# A minibinder on the chi subunit of DNA polymerase III

The surface we are looking at combines a stretch of helix, an adjoining loop rich in aromatic and nonpolar side chains, and several charged residues nearby. It belongs to the chi subunit of DNA polymerase III from Sphingomonadales, and a 76-residue minibinder covers it. Every structure and binding outcome you will meet here comes from prediction, and none from measurement.

Here is the target: MPRIDFYRLTRDPVERVLPALATRILANGDRLLVVAASAMRRQAIDEALWTLNRASFLPHGHAGSPDEAIEPILISGTLDPSPPNRASLLALADGEWRDEALGFERTFLLFDNSRIDDARALWRALAAREDVDNRFWKQDESGRWSEGP

And here is the starting binder: LPEYQRHPSYQRSFAERMFKFLIKEALKAIEEGDEEDLQEVLQIIKDRVAESEDQREVFLKVFPPELEPYLEEILS

Here is the predicted structure of the unmutated complex.
């Protein structure tokens, strides 16, 4: 049963949250597909993955590159349901939902307040399904993540 | 062992992309006059260059003329 984690970006932007998630994913030996439609957003994500800790570089690349099949973190403008790097985990890093995400073991929907109404509508639609495990995460003023509305 | 750690050709291509990014950050620090950031970036480059001859070769392939004044420090 696919798991969908709704991460509401308030205090920290995607450039802080995504590299931290990716660090844990790689520590578990998993692979990640990162999707953002805007090239400008993909460039910002790429830079964030280089700079989380300047002494530590998360291995990553872009879809269509020669090494795409080897990359543990693959950045793409589109969601390929059979990602070139064989990722079982997905990050929707522009907050835009894509129905093909339900084919992944786990999806992180990273969205800001500009999409809160869309995210809540999607939450309700997925919560009505018996075949989806959806969870909502919010960040407090200290930066701590907790489940629930 | 992760697949990317087992591929010398990947390690070399990743190192090339990494050094290009670090060089871009160093040049930005020079342009902005941010000496503290510049020294931090140069130290990262130096540490990576010291890890192996392959890393050193990749850096020397991609380093720009603007970093010539720092080259002795990086390779020391």
């Amino acid at each position: 049963m696919p798991r969908i984690d709704f991460y509401r970006l308030t205090r920290d932007p995607v450039e802080r949250v995504l590299p931290a998630l990716a660090t844990r994913i790689l520590a578990n030996g998993d692979r990640l597909l990162v999707v953002a439609a805007s090239a400008m957003r993909r460039q910002a994500i790429d830079e964030a993955l280089w700079t989380l800790n300047r002494a530590s570089f998360l291995p990553h690349g872009h879809a269509g590159s020669p090494d795409e099949a080897i990359e543990p973190i693959l950045i793409s403008g589109t969601l390929d349901p059979s990602p070139p790097n064989r990722a079982s985990l997905l990050a929707l890093a522009d907050g835009e939902w894509r129905d093909e995400a339900l084919g992944f073991e786990r999806t992180f929907l990273l969205f800001d307040n500009s999409r809160i109404d869309d995210a809540r509508a999607l939450w309700r639609a997925l919560a009505a399904r018996e075949d989806v495990d959806n969870r909502f995460w919010k960040q407090d003023e200290s930066g701590r993540w907790s489940e629930g509305p | 062992l992760p697949e990317y750690q087992r591929h010398p050709s990947y390690q070399r291509s990743f190192a090339e992309r990494m050094f290009k990014f670090l060089i871009k950050e160093a040049l930005k620090a020079i342009e902005e006059g941010d000496e503290e950031d510049l020294q931090e970036v140069l130290q990262i480059i130096k540490d990576r260059v010291a890890e192996s001859e392959d890393q050193r070769e990749v850096f020397l392939k991609v380093f720009p003329p603007e970093l010539e004044p720092y080259l002795e420090e990086i390779l020391s």

The binder's first helix lays Phe14, Met18, Phe21 and Leu22 over the target's Trp50 and Phe57 patch. Toward one end, binder Tyr10 and Arg17 meet target Glu71, while Glu3 pairs with target Arg31 and Arg86. Toward the other, binder Glu25 and Asp37 pair with target Arg54. We compare each mutant with the parent, meaning the best design up to that point.

## Met18Gly

For Met18Gly, predicted binding to the target is steady. Methionine in the first helix rests against target Trp50 and Phe57, whereas glycine hardly reaches them, and binder Ile44 also loses touch with Phe57. Apparently the methionine brings little net benefit. We keep the parent.

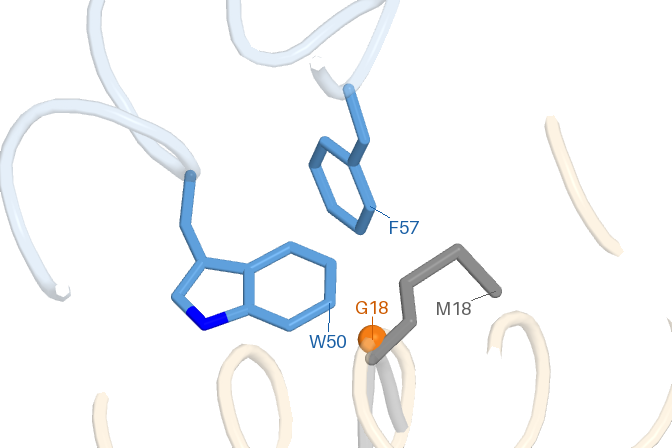
Met18Gly beside target Trp50 and Phe57, with the old side chain in gray, the new in orange and target residues in blue. In every panel, a dashed line is a polar contact in that particular model; the discussion ignores those that don't recur across predictions.

## Lys24Phe

Introduced into this binder, Lys24Phe is a neutral change for predicted binding. This first-helix lysine only grazes target Gln43 and Glu47, and phenylalanine finds no lasting partner. An aromatic ring presumably needs a surface to lie against, so the parent stands.

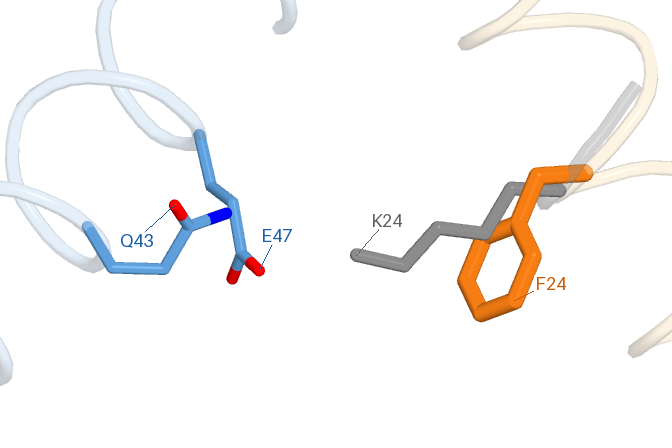
Lys24Phe with target Gln43 and Glu47.

## Lys28Ala

At a glance, Lys28Ala seems binding-neutral in the prediction. Neither lysine nor alanine keeps contact with the target from this spot farther along the first helix, which fits the result. The mutation is left behind.

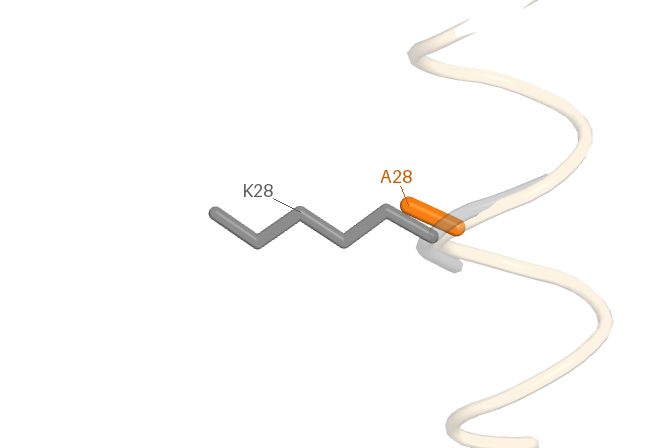
Lys28Ala, with no target residue near enough to draw.

## Asp37Glu

The Asp37Glu form of the binder is predicted to grip the target about as tightly. Both acids form a salt bridge from the second helix to target Arg54, so the extra methylene appears to be easily accommodated. The parent is unchanged.

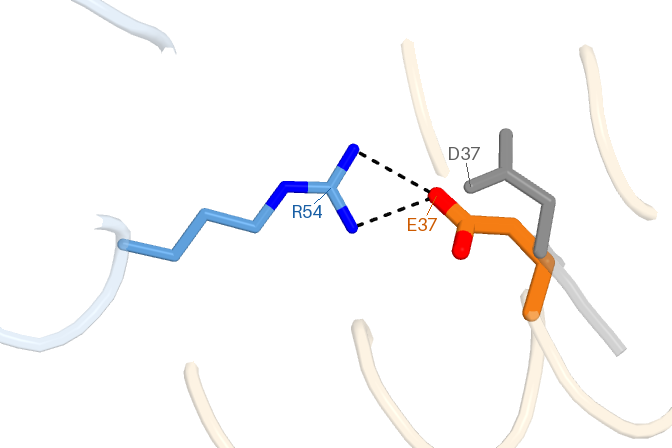
Asp37Glu with target Arg54.

## Tyr10Lys

For Tyr10Lys, predicted binding is much lower. The first-helix tyrosine lies against target Asp67, Ile70 and Glu71, and hydrogen-bonds to Glu71. Lysine still reaches Asp67 and Ile70 and makes a salt bridge to Glu71, which sounds like a fair exchange.

But look at the neighbors. Binder Glu3 leaves target Arg31 and Arg86 for Pro59 and Pro72, and binder Ser13 loses its hydrogen bond to Asp67, although Tyr4 gains one to Glu71. A flexible chain probably cannot support this region as a rigid ring does. We keep tyrosine.

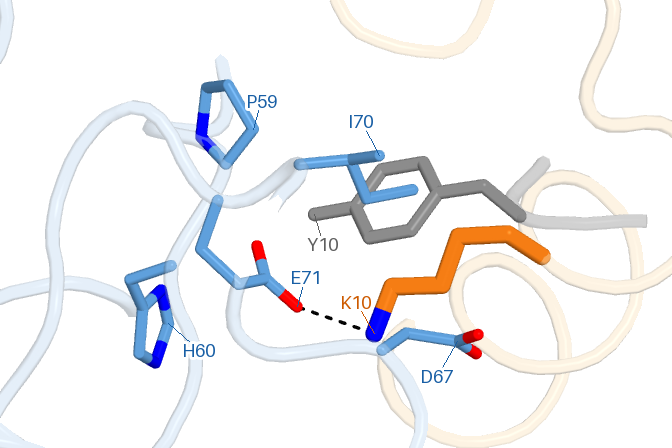
Tyr10Lys among target Pro59, His60, Asp67, Ile70 and Glu71.

## His7Asn

His7Asn is an improvement for predicted binding. Histidine, in the binder's opening loop, leans on target Ile70, and the smaller asparagine only brushes it. The contacts do not explain the gain, though asparagine may suit the loop's shape. This mutant becomes the parent.

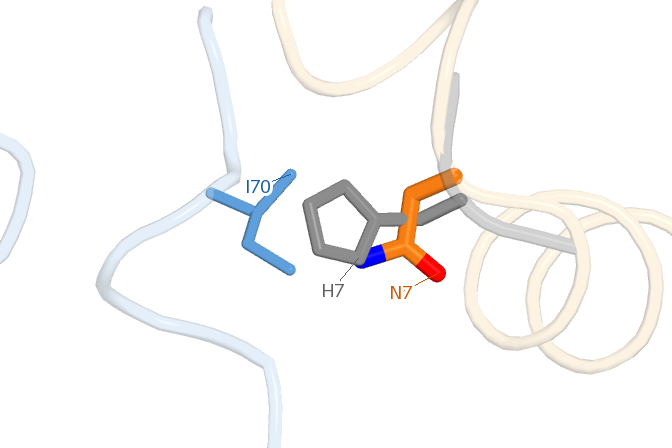
His7Asn with target Ile70.

## Tyr10Asp and Phe21Met

Together, Tyr10Asp and Phe21Met seem to hurt predicted binding badly. In the parent, Tyr10 touches target Pro59, Asp67, Ile70 and Glu71, while Phe21 covers Trp50 and Thr51. The mutant cannot be placed reliably on the target, so we have no new contacts to read. Aspartate could be repelled by the nearby acids, and methionine lacks a flat ring, but we cannot divide the blame. Both are dropped.

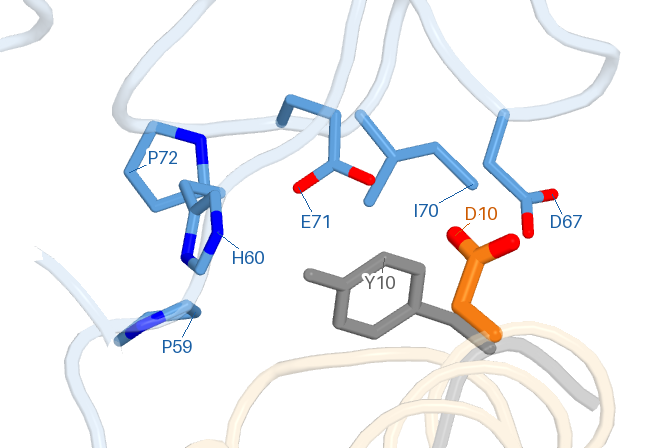
Tyr10Asp, overlaid on the parent's pose, with target Pro59, His60, Asp67, Ile70, Glu71 and Pro72.

## Glu25Arg

The Glu25Arg form is expected to hold the target about as tightly as the parent. The first-helix glutamate's salt bridge to target Arg54 disappears, and arginine makes only a glancing contact with Thr51. That bridge seems dispensable here, perhaps because binder Asp37 also pairs with Arg54. Glutamate stays.

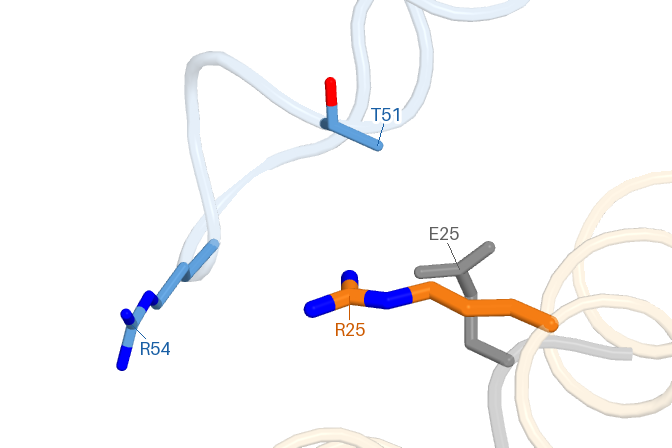
Glu25Arg with target Thr51 and Arg54.

## Asp37Glu and Arg48Tyr

For Asp37Glu with Arg48Tyr, both in the second helix, predicted binding is higher. Position 37 keeps its salt bridge to target Arg54. At 48, arginine simply rests on target Phe57, whereas tyrosine lies against Ala55 and Phe57 and hydrogen-bonds to the backbone of Arg54, Ala55 and Ser56. Binder Phe21 and Glu40 now engage Arg54 too, while Phe14 loses target Leu58 and Ile44 loses Phe57.

Tyrosine suits such a loop, with a ring for the side chains and a hydroxyl for the backbone. Since Asp37Glu alone was neutral on an earlier parent, tyrosine is the likelier source of the gain. Both mutations carry forward.

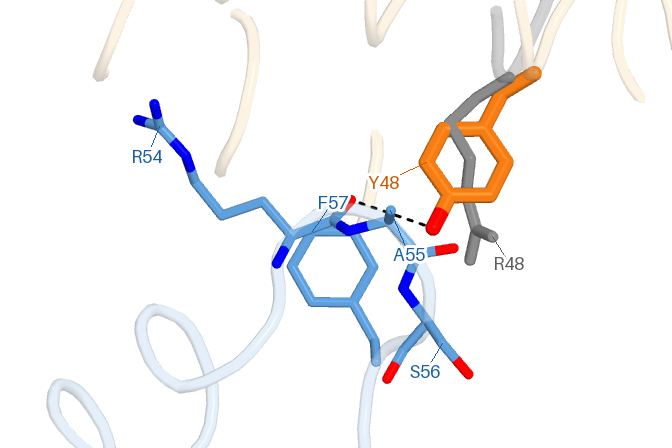
Arg48Tyr against target Arg54, Ala55, Ser56 and Phe57.

## Met18Gly on the Tyr48 parent

Introduced into this binder, Met18Gly improves predicted binding. As before, glycine gives up most of methionine's contact with target Trp50 and Phe57. This time binder Tyr48 settles against Arg54, and Phe21 leaves Thr51. One reading is that removing the side chain makes room for the target loop to fit against the tyrosine. Notice that a neutral mutation can matter once its surroundings change. Gly18 joins the parent.

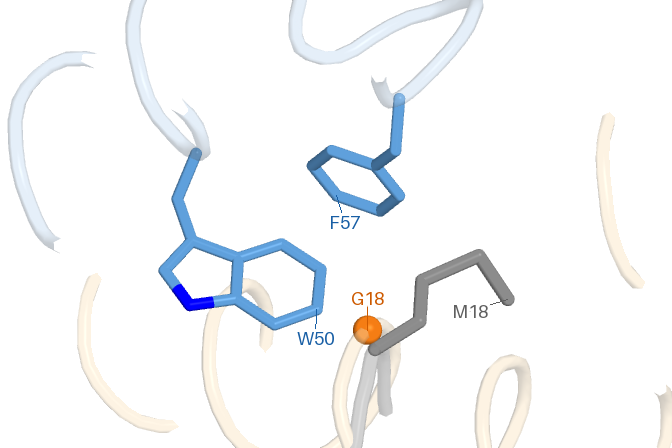
Met18Gly with target Trp50 and Phe57.

## Glu25Trp

Glu25Trp seems to do serious harm to predicted binding. Tryptophan trades the salt bridge to target Arg54 for contact with Thr51. Binder Phe21 shifts from Arg54 and Phe57 toward Glu47 and Thr51, and Glu37 loses its own bridge, although Tyr48 gains a hydrogen bond to the target's Asn53 backbone. Arginine was tolerated here on an earlier parent, so I suspect the bulky ring more than the missing charge. We keep the parent.

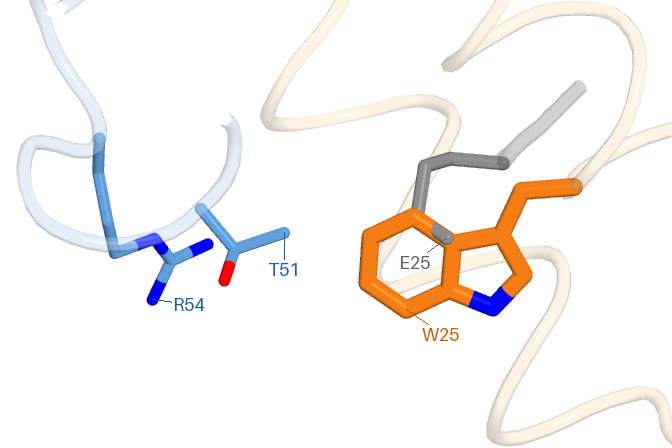
Glu25Trp with target Thr51 and Arg54.

## Tyr10Lys on the Gly18 parent

The Tyr10Lys form of this parent is predicted to grip far less tightly. Lysine touches target Asp67 and Ile70, now forming its salt bridge with Asp67, and tyrosine's contacts with Glu71 are gone. Binder Leu1 reaches target Pro59 and Pro72, and Tyr4 reaches Ile70. With either acid as its partner, then, lysine appears unable to replace the ring. Tyrosine remains.

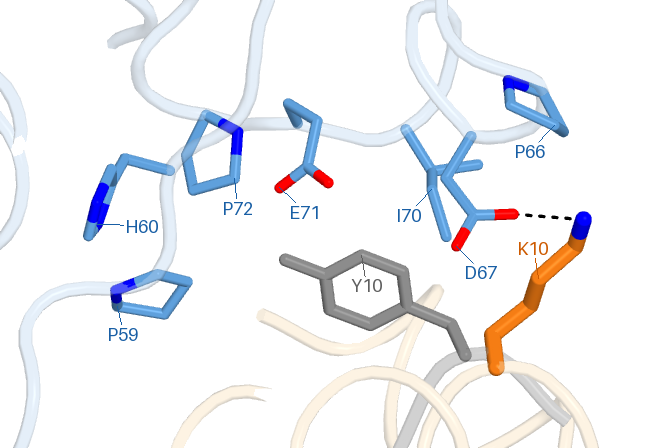
Tyr10Lys among target Pro59, His60, Pro66, Asp67, Ile70, Glu71 and Pro72.

## Ile44Asp

For Ile44Asp, predicted binding is lower. The second-helix isoleucine rests against target Arg54, and aspartate keeps that contact while adding a salt bridge. Binder Leu22 also reaches Arg54, but Glu25 loses its bridge, and Tyr48 loses both its packing and its backbone hydrogen bond with that residue. The new acid may draw the arginine out of a better arrangement. We keep isoleucine.

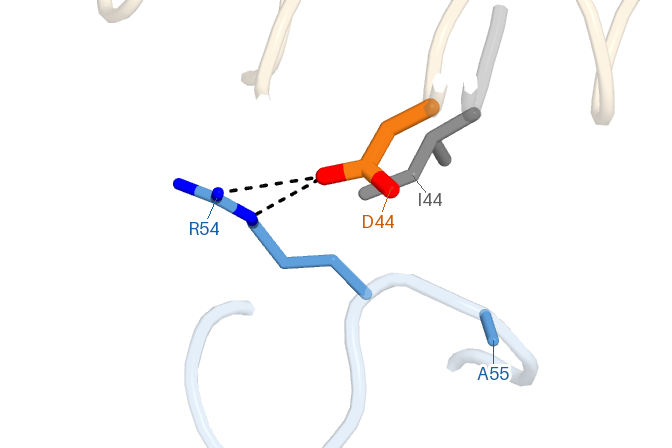
Ile44Asp with target Arg54 and Ala55.

## Tyr4Trp and Lys20Arg

Introduced together, Tyr4Trp and Lys20Arg are neutral for predicted binding. In the opening loop, tryptophan covers target Pro59 and Pro72 as tyrosine does, consistent with the way aromatic rings stack on prolines. Neither residue at first-helix position 20 holds a target contact, and binder Phe21 regains target Thr51. Neither mutation is retained.

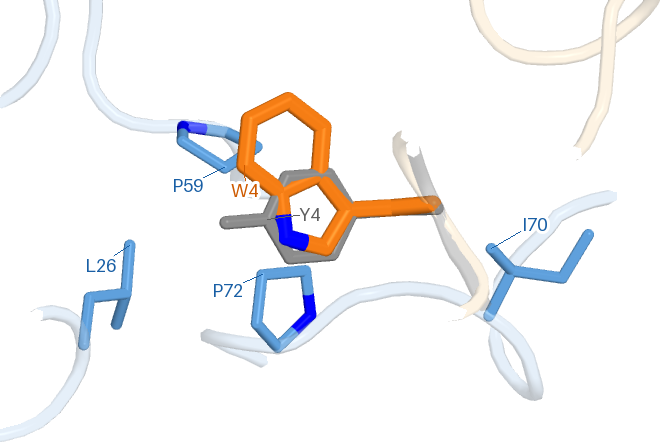
Tyr4Trp with target Leu26, Pro59, Ile70 and Pro72.

## Gly18Tyr

Gly18Tyr looks very damaging to predicted binding. Where glycine leaves space, tyrosine presses on target Trp50 and Phe57 and hydrogen-bonds to the Arg54 backbone. Yet binder Phe21 and Leu22 both lose Phe57, and Tyr48 loses its own bond to that backbone. Phe21 picks up target Thr51 and Ile44 picks up Ala55, apparently without compensating. The ring probably crowds out its neighbors, and glycine stays.

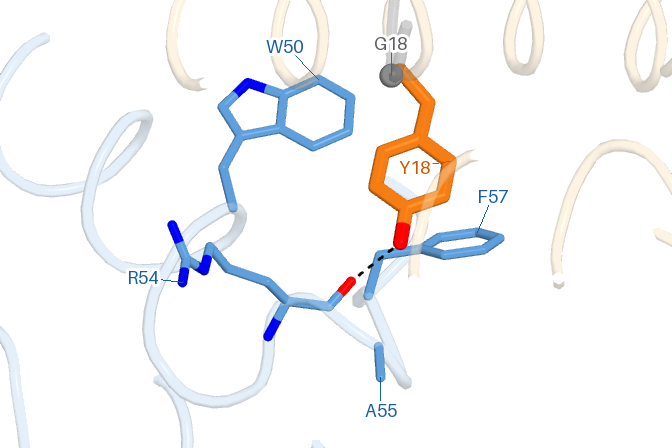
Gly18Tyr with target Trp50, Arg54, Ala55 and Phe57.

## Phe21Thr and Glu37Trp

The binder carrying Phe21Thr and Glu37Trp is predicted to hold the target much more weakly. Phenylalanine spans target Trp50, Arg54 and Phe57, while threonine reaches only Trp50. Tryptophan at 37 abandons the Arg54 salt bridge for Thr51, which binder Ile44 now touches too. Binder Glu25, Glu40 and Tyr48 all lose polar links to Arg54. Either mutation could be unsettling that network, and we take neither.

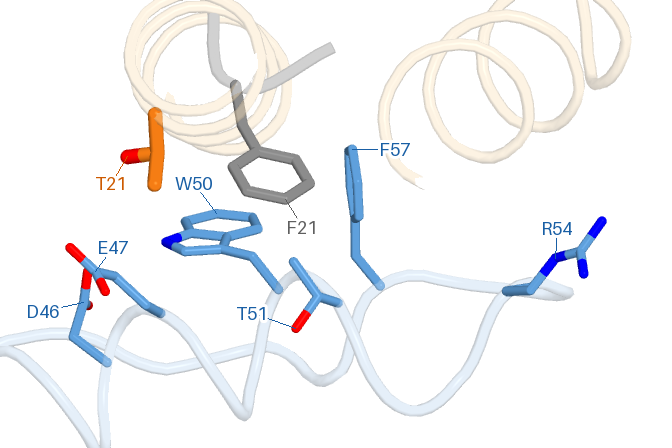
Phe21Thr with target Asp46, Glu47, Trp50, Thr51, Arg54 and Phe57.

## Gly18Met and Tyr48Ser

For Gly18Met with Tyr48Ser, predicted binding is far lower. Methionine restores contact with target Trp50 and Phe57, and binder Ile44 returns to Phe57. Serine, however, keeps none of tyrosine's hold on the target loop, presumably because its hydroxyl cannot reach. Binder Phe21 loses Arg54 and Phe57, and Glu40 loses its salt bridge. Restoring methionine undoes an earlier gain, so we cannot charge everything to serine. The parent stands.

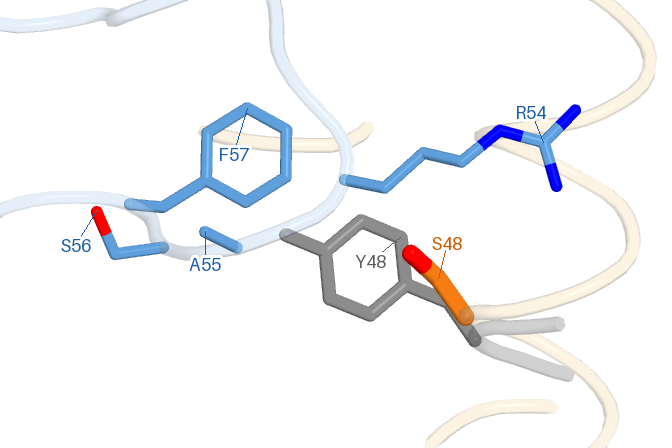
Tyr48Ser with target Arg54, Ala55, Ser56 and Phe57.

## The final binder

The best design carries His7Asn, Met18Gly, Asp37Glu and Arg48Tyr. Its predicted binding is far better than the starting binder's, and its interface is modelled with confidence.

Here is its sequence: LPEYQRNPSYQRSFAERGFKFLIKEALKAIEEGDEEELQEVLQIIKDYVAESEDQREVFLKVFPPELEPYLEEILS

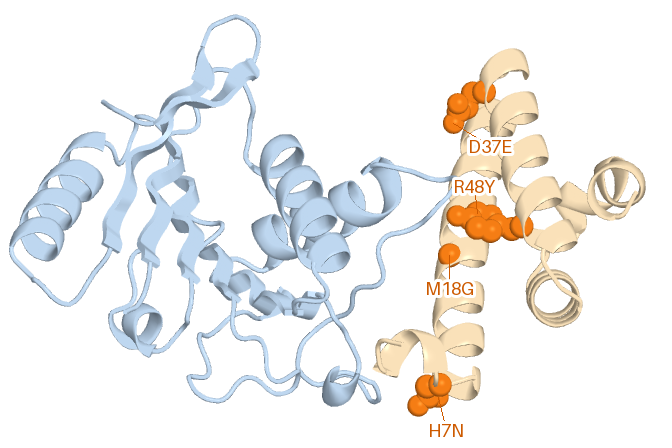
The final complex, with the target in pale blue, the binder in pale orange and side chains that differ from the start as orange spheres.

## What this target wants

The predictions favor an aromatic face over target Trp50 and Phe57, supplied by binder Phe14 and Phe21 with help from Leu22. They favor tyrosine at binder position 48, reaching the target backbone from Arg54 to Ser56, and alongside it, glycine at 18. Around target Arg54, the favored arrangement has binder Glu25, Glu37 and Glu40, with nonpolar Ile44 beside them.

At the other end, the predictions favor Tyr10 against target Asp67, Ile70 and Glu71, and asparagine over histidine at binder position 7. Either tyrosine or tryptophan at 4 covers the target's prolines. Binder Arg17 and Glu3 keep their salt bridges in the final model, though neither is mutated here, and changes at 20, 24 and 28 make little difference.

What the predictions disfavor is lysine at 10, a large ring at 18 or 25, an acid at 44, and the paired mutations that remove Phe21 or Tyr48. On this surface, a new salt bridge or hydrogen bond can come with weaker predicted binding, so always check what the neighbors give up.